Substitutions in an antibody Fv designed against ExbD

Target, the biopolymer transporter ExbD from Candidatus Desantisbacteria: MITAPLMMQPIMEVKLPKAVTVEGEEKENITVTIAMNGKIAVNEKEVTWGNFPAELTERIKRSTDKFVIIRADENASHGEMLKVMRIARDAGAKKQTIATEQKTK

Starting Fv: VH: QITLKESGPTLVKPTQTLTLTCTFSGFSLSTPFMGVSWIRQPPGKALEWLASIDWNDKKEYNPSLKSRLTVTKDTSKNQVVLTMTNMDPVDTATYYCARLDIDGLDYWGQGTLVTVSS VL: DIQMTQSPSSLSTSVGDRVTITCRASQDIYKDLAWYQQKPGKAPKLLIYDASKLLSGVASRFSGSGSGTDFTFTISSLQPEDVATYFCQQNDTSPATFGQGTKLEIK

Co-folded model of the target and the binder:
């Protein structure tokens, strides 16, 4: 029997916007996922919108880089994306960016 | 110098389609998370959000008016266009476009009064 | 839709007085509330975002506070140029919605 490494799937499936982007930046980063139905997760943990600020703040306090990656479904509400950005800034994020599909040239 | 300006007809007849253009400078809809919103204000009444469009071409509409509204953009021209069908005298209002930034509607056009009457 | 209820609807007071306007949301909007000033014949001007943060260039006599459902806007010492209508707006949940406004006048 061949033991394969655990393949981690995103806790929520999203379809990312297509863009030219820089790859390889997400190894130790805090990832916020916004699904098209409005559900939200911090890294591997689904949270409520009510608990999200506290969960994100805790993760940012423990992070050295304090870098937040936002993975929003391309059909997720613009307002939800802005809300996440405001909460992350208040929680002490030093830098934020969006996750996009990497384009092949 | 962030500026926005609304242009279009100031008088329309009932049932006609209104088309307004927001032309802006000092920012671009190529910037991530940037957007433009359309807001109207009937004389002496509260502001009403109509529609928004963002850098990623995500379009959002006030549900009460969704069947009548279309918003589009031309990023290379720094323009956003609102179309509202089947105009009625109750739609008489000042129509504004505003930059939708992370913290809110921080820059507004001067507004254009659109009167709907026979 | 989230209803925003402002109180009072109008207020007449004297130069130098402290002015307080409240805004209540029909559901929890965290701190996603902005305050705008609109003078007659003019477009609204953003004063306060995130419930309490002053936009650059806005006079320090303006302030805001609150979170959740109850929010307060304060002018610490009313000036003649502050005659305007003031609006709250939630930007937590689409559609964005505005309060009905508070018309502020000087006696």
């Amino acid at each position: 029997m061949i033991t394969a490494p655990l393949m981690m799937q995103p806790i929520m499936e999203v379809k990312l916007p297509k863009a030219v982007t820089v790859e390889g930046e997400e190894k130790e980063n805090i990832t916020v996922t916004i699904a098209m139905n409005g559900k939200i997760a911090v890294n591997e943990k689904e949270v409520t919108w009510g608990n999200f600020p506290a969960e994100l703040t805790e993760r940012i306090k423990r992070s050295t880089d304090k870098f937040v990656i936002i993975r929003a479904d391309e059909n997720a509400s613009h307002g939800e994306m802005l809300k996440v950005m405001r909460i992350a800034r208040d929680a002490g994020a030093k830098k934020q960016t969006i996750a996009t599909e990497q384009k092949t040239k | 110098q962030i500026t926005l300006k609304e242009s279009g007809p100031t008088l329309v007849k009932p049932t006609q389609t209104l088309t307004l253009t927001c032309t802006f400078s000092g920012f671009s809809l190529s910037t991530p998370f940037m957007g433009v919103s359309w807001i109207r204000q009937p004389p002496g009444k509260a502001l009403e959000w109509l529609a928004s469009i963002d850098w990623n071409d995500k379009k959002e509409y006030n549900p009460s008016l969704k069947s009548r509204l279309t918003v589009t953009k031309d990023t290379s021209k720094n323009q956003v266009v609102l179309t509202m069908t089947n105009m009625d005298p109750v739609d008489t209002a000042t129509y504004y476009c505003a930059r939708l930034d992370i913290d809110g509607l921080d820059y507004w056009g001067q507004g254009t009064l659109v009167t709907v009457s026979s | 839709d989230i209803q925003m209820t402002q109180s009072p609807s109008s207020l007449s007071t004297s130069v130098g007085d402290r002015v307080t306007i409240t805004c209540r949301a029909s559901q929890d909007i965290y701190k996603d509330l902005a305050w705008y000033q609109q003078k007659p014949g003019k477009a609204p001007k953003l004063l306060i975002y995130d419930a309490s943060k002053l936009l650059s260039g806005v006079a320090s006599r303006f302030s805001g506070s609150g979170s959740g459902t109850d929010f307060t806007f304060t002018i610490s010492s009313l000036q003649p140029e502050d005659v305007a209508t003031y609006f709250c707006q939630q930007n937590d949940t689409s559609p964005a919605t505005f309060g009905q406004g508070t018309k502020l006048e000087i006696k």

The site centres on a target helix running through His78, the hydrophobic Met81, Leu82, Met85 and Ile87, and the charged Lys83, Arg86, Arg89 and Asp90. Binder residues carry H: for heavy or L: for light, target residues have no prefix, and numbering is sequential along each chain. Every structure and effect on binding here is a computed estimate, not a measurement. Each candidate is built on and compared with the best design so far, called the template.

1. Q: Would H:Glu60→Asp/H:Ile102→Val disrupt binding? A: Yes, predicted binding is severely disrupted. In the template, H:Glu60 hydrogen-bonds to Ser77 and the His78 backbone, while H:Ile102 rests against Met85 and Arg86. Both side chains become shorter and may lose reach, but the candidate cannot be placed reliably, and neither can be blamed alone.

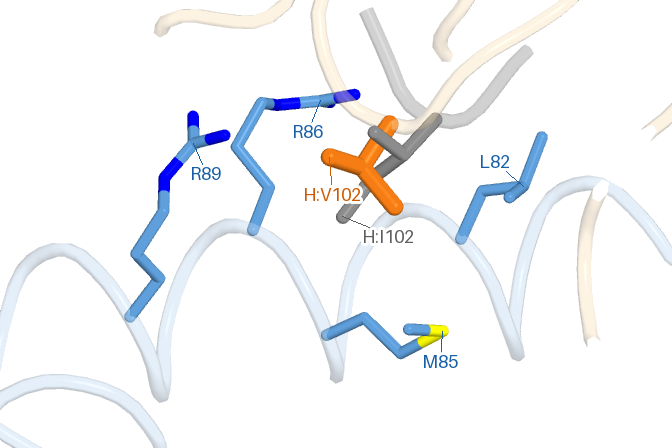
H:Ile102→Val, with the old side chain gray, the new one orange, and target Leu82, Met85, Arg86 and Arg89 blue. The close-ups each come from a single predicted structure, whose polar contacts are dashed; the text follows the consensus of the predictions, so the two can differ.

2. Q: If the template acquires H:Asp103→Gly, which way would binding move? A: Far downward, the prediction says. The aspartate forms a salt bridge with Arg89. No dependable arrangement emerges with glycine, plausibly because it removes the charge and loosens CDR-H3.

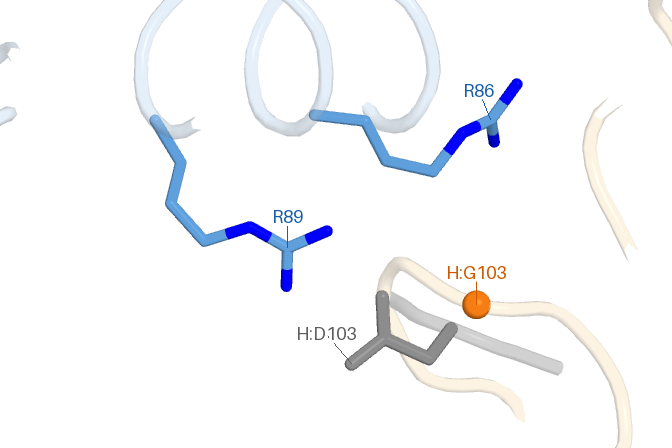
H:Asp103→Gly beside target Arg86 and Arg89.

3. Q: With H:Ile102→Arg, does the binder become less sticky? A: Yes, it is predicted to be much less sticky. Isoleucine lies against Met85 and Arg86. Arginine's contacts are uncertain, but a long cation probably suits this greasy, positively charged patch poorly.

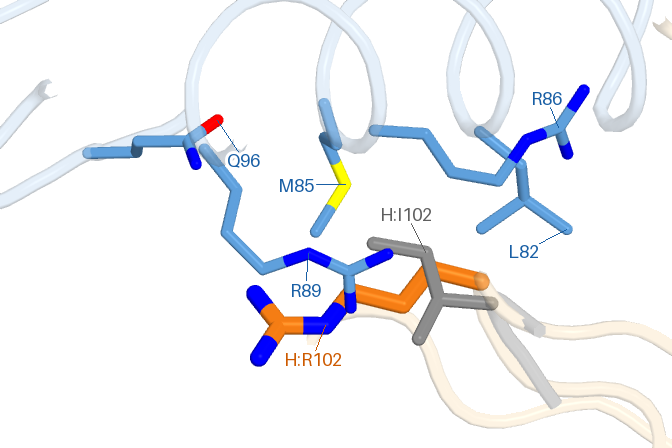
H:Ile102→Arg with target Leu82, Met85, Arg86 and Arg89.

4. Q: Would L:Asp32→Phe disrupt binding? A: No, it enhances predicted binding and joins the template. This CDR-L1 position gives up a salt bridge with Arg86, keeps touching Lys83, and now reaches Trp49 and Ile87. Covering hydrophobic surface seems to outweigh the lost charge pair, though contacts also change elsewhere, with L:Tyr49 meeting Arg86.

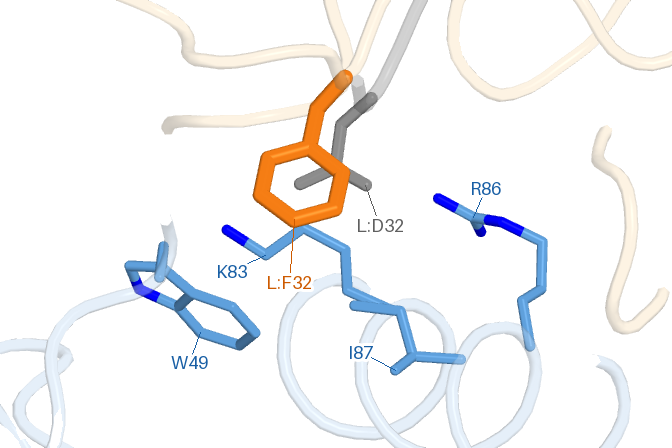
L:Asp32→Phe near target Trp49, Lys83, Arg86 and Ile87, with the old binder overlaid on the new pose.

5. Q: Supposing the template takes H:Lys58→Arg, where does binding go? A: Downward, as modelled. Lysine hydrogen-bonds to the Glu74 and Ala76 backbones and touches Ser77; arginine bonds to those of Asp73 and Ala76 and touches His78. Elsewhere, polar contacts form and L:Phe32 leaves Trp49. These mixed changes do not clearly explain the decline.

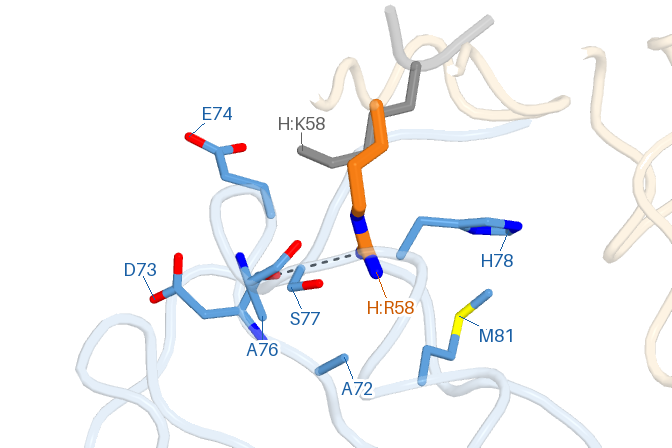
H:Lys58→Arg with target Asp73, Glu74, Ala76, Ser77 and His78.

6. Q: Is the H:Glu60→Leu candidate less sticky toward the target? A: Yes, far less, by prediction. Glutamate touches Ser77 and accepts a hydrogen bond from the His78 backbone. Leucine's side chain cannot make that bond, which may be why no trustworthy placement is found.

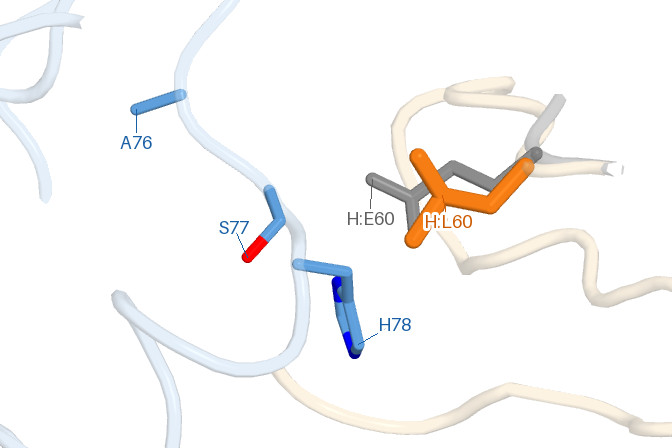
H:Glu60→Leu near target Ala76, Ser77 and His78, with the candidate overlaid on the template's pose.

7. Q: Would H:Leu100→His disrupt binding? A: Yes, computed binding weakens. Both residues contact His78 and Leu82, and only the contact of H:Lys58 with Ser77 disappears. The contacts explain little, though a polar ring may suit Leu82 less well.

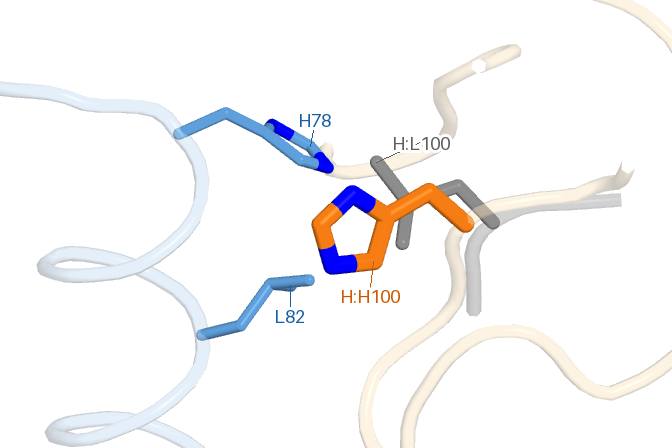
H:Leu100→His beside target His78 and Leu82.

8. Q: If the template acquires H:Ile102→Val/L:Tyr30→Asp, which way would binding move? A: It is expected to fall. Valine keeps Met85 and Arg86 but misses Arg89. L:Tyr30 lies against Trp49 and Gly50, whereas aspartate finds no lasting partner, and L:Phe32 also loses Trp49. Reduced packing from either substitution could be responsible.

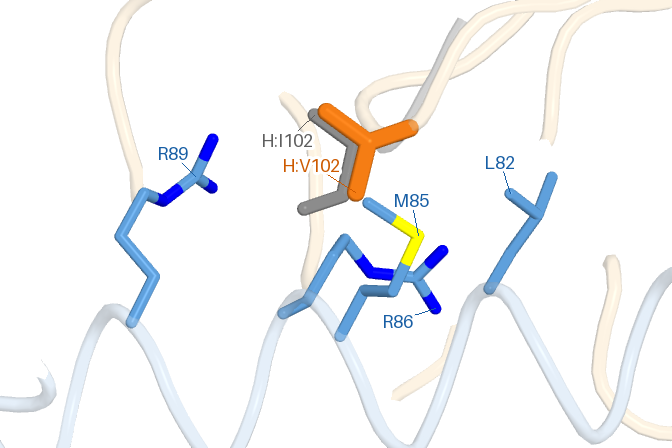
H:Ile102→Val with target Leu82, Met85, Arg86 and Arg89.

9. Q: With H:Asp54→Asn/L:Phe32→Asp, does the binder become less sticky? A: Yes, less sticky in the prediction. H:Asn54 preserves the hydrogen bond to His78, while L:Asp32 regains the Arg86 salt bridge and abandons Trp49 and Ile87. This reverses candidate 4 and probably contributes, although neutralising H:Asp54 may matter too.

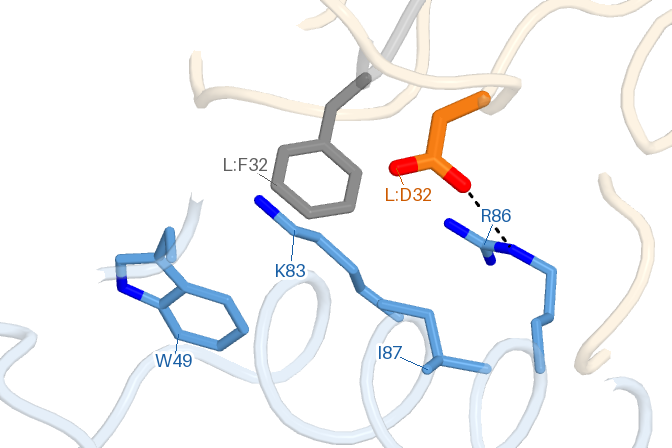
L:Phe32→Asp with target Trp49, Lys83, Arg86 and Ile87.

10. Q: Would H:Phe33→Met/L:Phe32→Met disrupt binding? A: No, modelled binding improves, and both enter the template. H:Met33 retains Met81, Met85 and Ile98 and adds packing against His78 and Leu82. L:Met32 keeps Ile87 and trades Trp49 and Lys83 for Arg86. The binder shifts, with H:Glu60 bonding to the backbone of Gly79 instead of His78, and L:Tyr30 to Asp90. Flexible methionines may follow the helix better than rings, but their contributions cannot be separated.

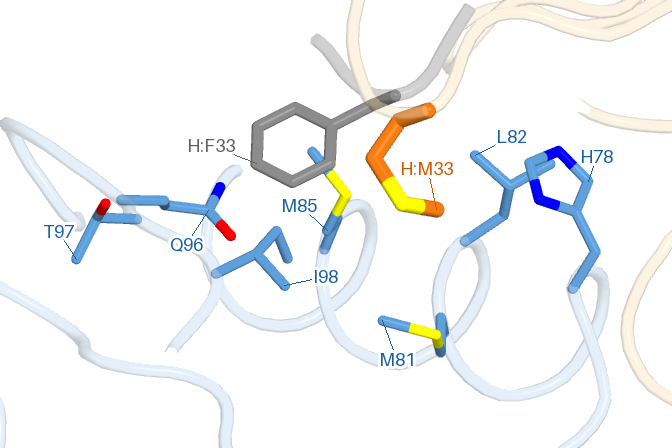
H:Phe33→Met among target His78, Met81, Leu82, Met85 and Ile98.

11. Q: Supposing the template takes H:Asp54→Lys, where does binding go? A: Steeply downward, as computed. Aspartate sits against His78. With lysine the complex is too uncertain to read; its length or reversed charge may be unwelcome beside that ring.

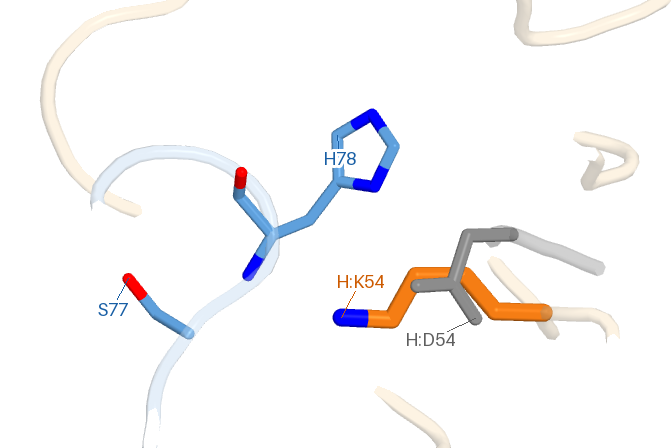
H:Asp54→Lys beside target Ser77 and His78.

12. Q: Is the H:Gly35→Met/H:Leu100→Lys candidate less sticky? A: Yes, it is expected to be much less sticky. Methionine presses against His78, which glycine only grazes, while lysine keeps Leu82 but loses His78. H:Glu60 parts from Ser77 and Gly79. Crowding or a partly buried charge could outweigh the light chain's new polar contacts with Arg86.

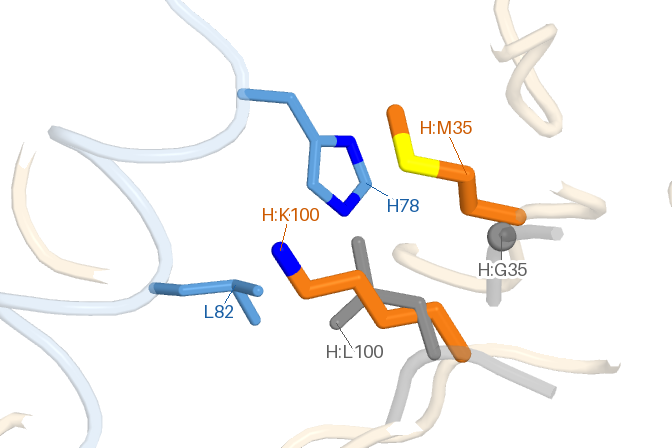
H:Gly35→Met/H:Leu100→Lys with target His78 and Leu82.

13. Q: Would L:Tyr49→His disrupt binding? A: No, it strengthens predicted binding and is carried forward. This framework tyrosine leans on Arg89, whereas histidine hydrogen-bonds to it. The polar pairing apparently more than offsets L:Met32 losing touch with Ile87.

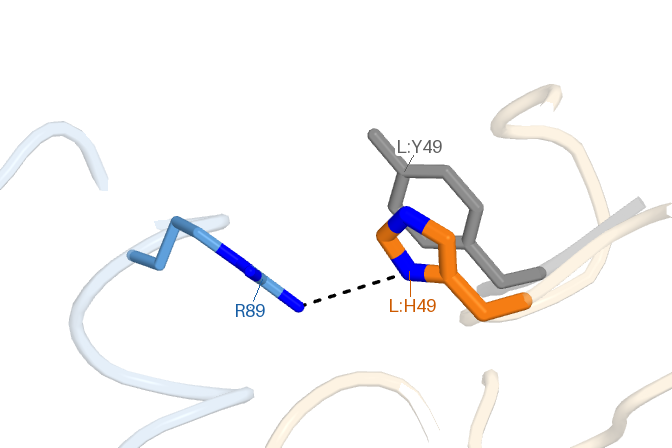
L:Tyr49→His beside target Arg89.

14. Q: If the template acquires H:Ile102→Tyr/H:Asp103→Glu, which way would binding move? A: Sharply downward, by prediction. Tyrosine keeps Met85 and Arg89, but packing against Arg86 gives way to a backbone hydrogen bond. Glutamate hardly meets Arg89, so the salt bridge is lost despite the conserved charge. The larger pair probably fits this stretch poorly.

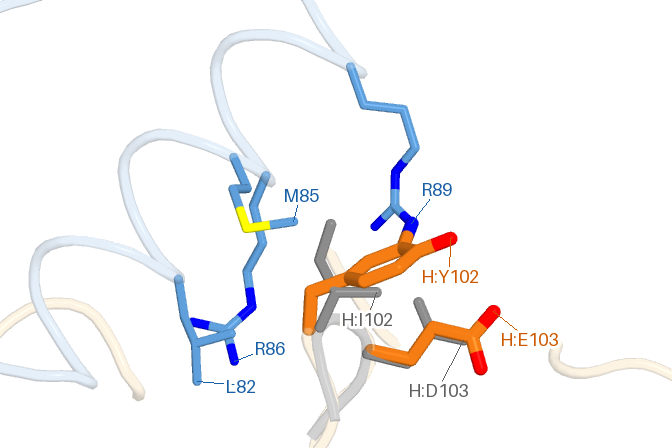
H:Ile102→Tyr/H:Asp103→Glu with target Leu82, Met85, Arg86 and Arg89.

15. Q: With L:Tyr30→Asn/L:Asp50→Thr, does the binder become less sticky? A: Yes, as modelled. Tyrosine covers Pro53 and Ile87 and hydrogen-bonds to Asp90, while asparagine merely brushes Pro53. Threonine forfeits aspartate's contact with Arg86 and salt bridge with Arg89. Either loss could account for the decline.

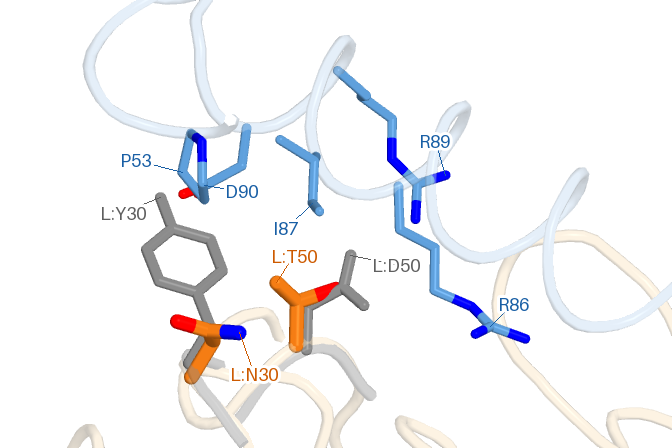
L:Tyr30→Asn/L:Asp50→Thr with target Pro53, Arg86, Ile87, Arg89 and Asp90.

16. Q: Would H:Gly35→Asp/L:Tyr30→Ile disrupt binding? A: Yes, predicted binding weakens. Aspartate settles against His78, which H:Leu100 no longer touches, and isoleucine sustains none of tyrosine's contacts. H:Asp54 gains a hydrogen bond to His78, but this seemingly does not compensate.

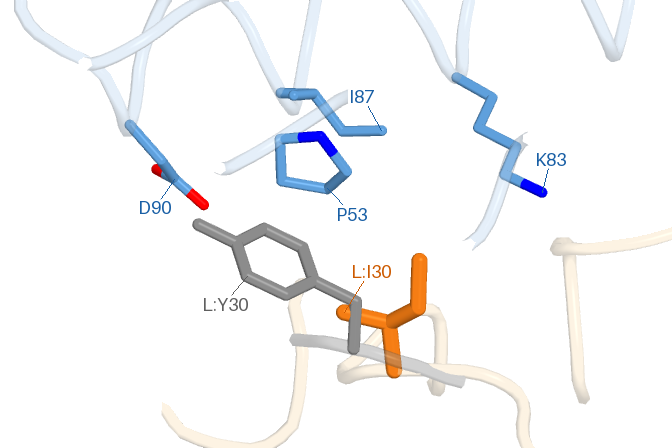
L:Tyr30→Ile with target Pro53, Lys83, Ile87 and Asp90.

17. Q: Supposing the template takes H:Met33→Ser/L:Tyr30→Leu, where does binding go? A: Downward, the prediction says. Serine keeps the backbone hydrogen bond to His78 but packs only against Met85. Leucine just skims Ile87, giving up Pro53 and Asp90, and L:Lys31 loses its salt bridge with Asp90. Both replacements probably cover too little of the target.

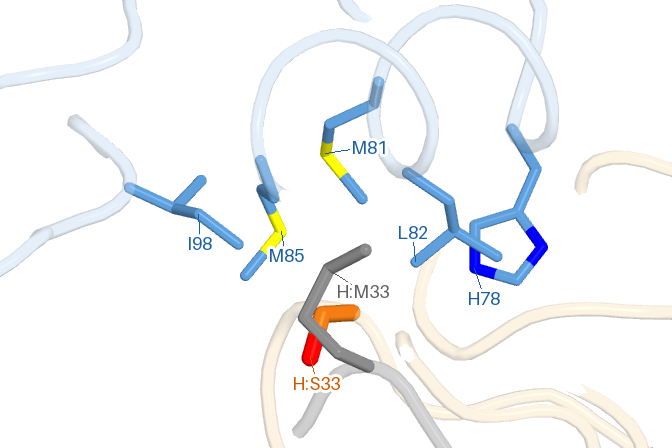
H:Met33→Ser among target His78, Met81, Leu82, Met85 and Ile98.

The best design overall is candidate 13, carrying H:Phe33→Met/L:Asp32→Met/L:Tyr49→His relative to the start, and it is predicted to bind far better than the starting Fv.

Final Fv: VH: QITLKESGPTLVKPTQTLTLTCTFSGFSLSTPMMGVSWIRQPPGKALEWLASIDWNDKKEYNPSLKSRLTVTKDTSKNQVVLTMTNMDPVDTATYYCARLDIDGLDYWGQGTLVTVSS VL: DIQMTQSPSSLSTSVGDRVTITCRASQDIYKMLAWYQQKPGKAPKLLIHDASKLLSGVASRFSGSGSGTDFTFTISSLQPEDVATYFCQQNDTSPATFGQGTKLEIK

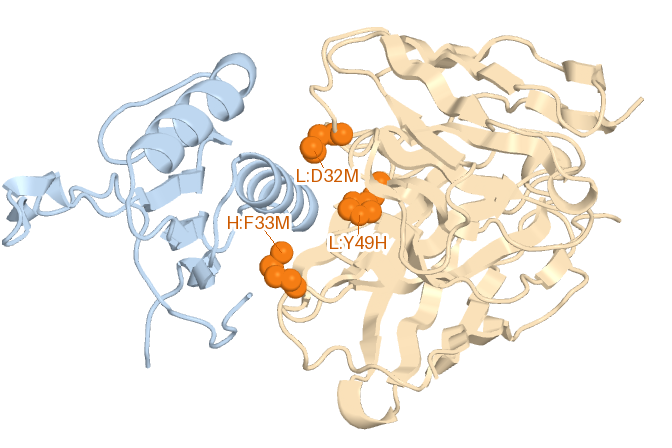
The whole final complex, with the target pale blue, the binder pale orange, and side chains that differ from the start as orange spheres.

Against this target, the predictions favor nonaromatic hydrophobic side chains along the helix: H:Met33 across Met81, Leu82, Met85 and nearby Ile98, H:Leu100 on His78 and Leu82, and H:Ile102 on Met85, Arg86 and Arg89. At L:32 they prefer a hydrophobic residue to aspartate, even at the cost of a salt bridge.

Around that core they favor polar partners of suitable reach: H:Asp103, L:Asp50 and L:His49 for Arg89, H:Glu60 for the backbone near His78 and Gly79, and L:Tyr30, which combines ring packing with a hydrogen bond to Asp90. L:Asp92 pairs with Lys83 and L:Lys31 with Asp90, though neither is varied here.

They disfavor positive charge at H:54 or H:102, glycine at H:103, leucine at H:60, arginine at H:58 and histidine at H:100. Candidates that enlarge H:Gly35 or replace L:Tyr30 also fare worse, but always alongside another substitution, so those cautions are less certain.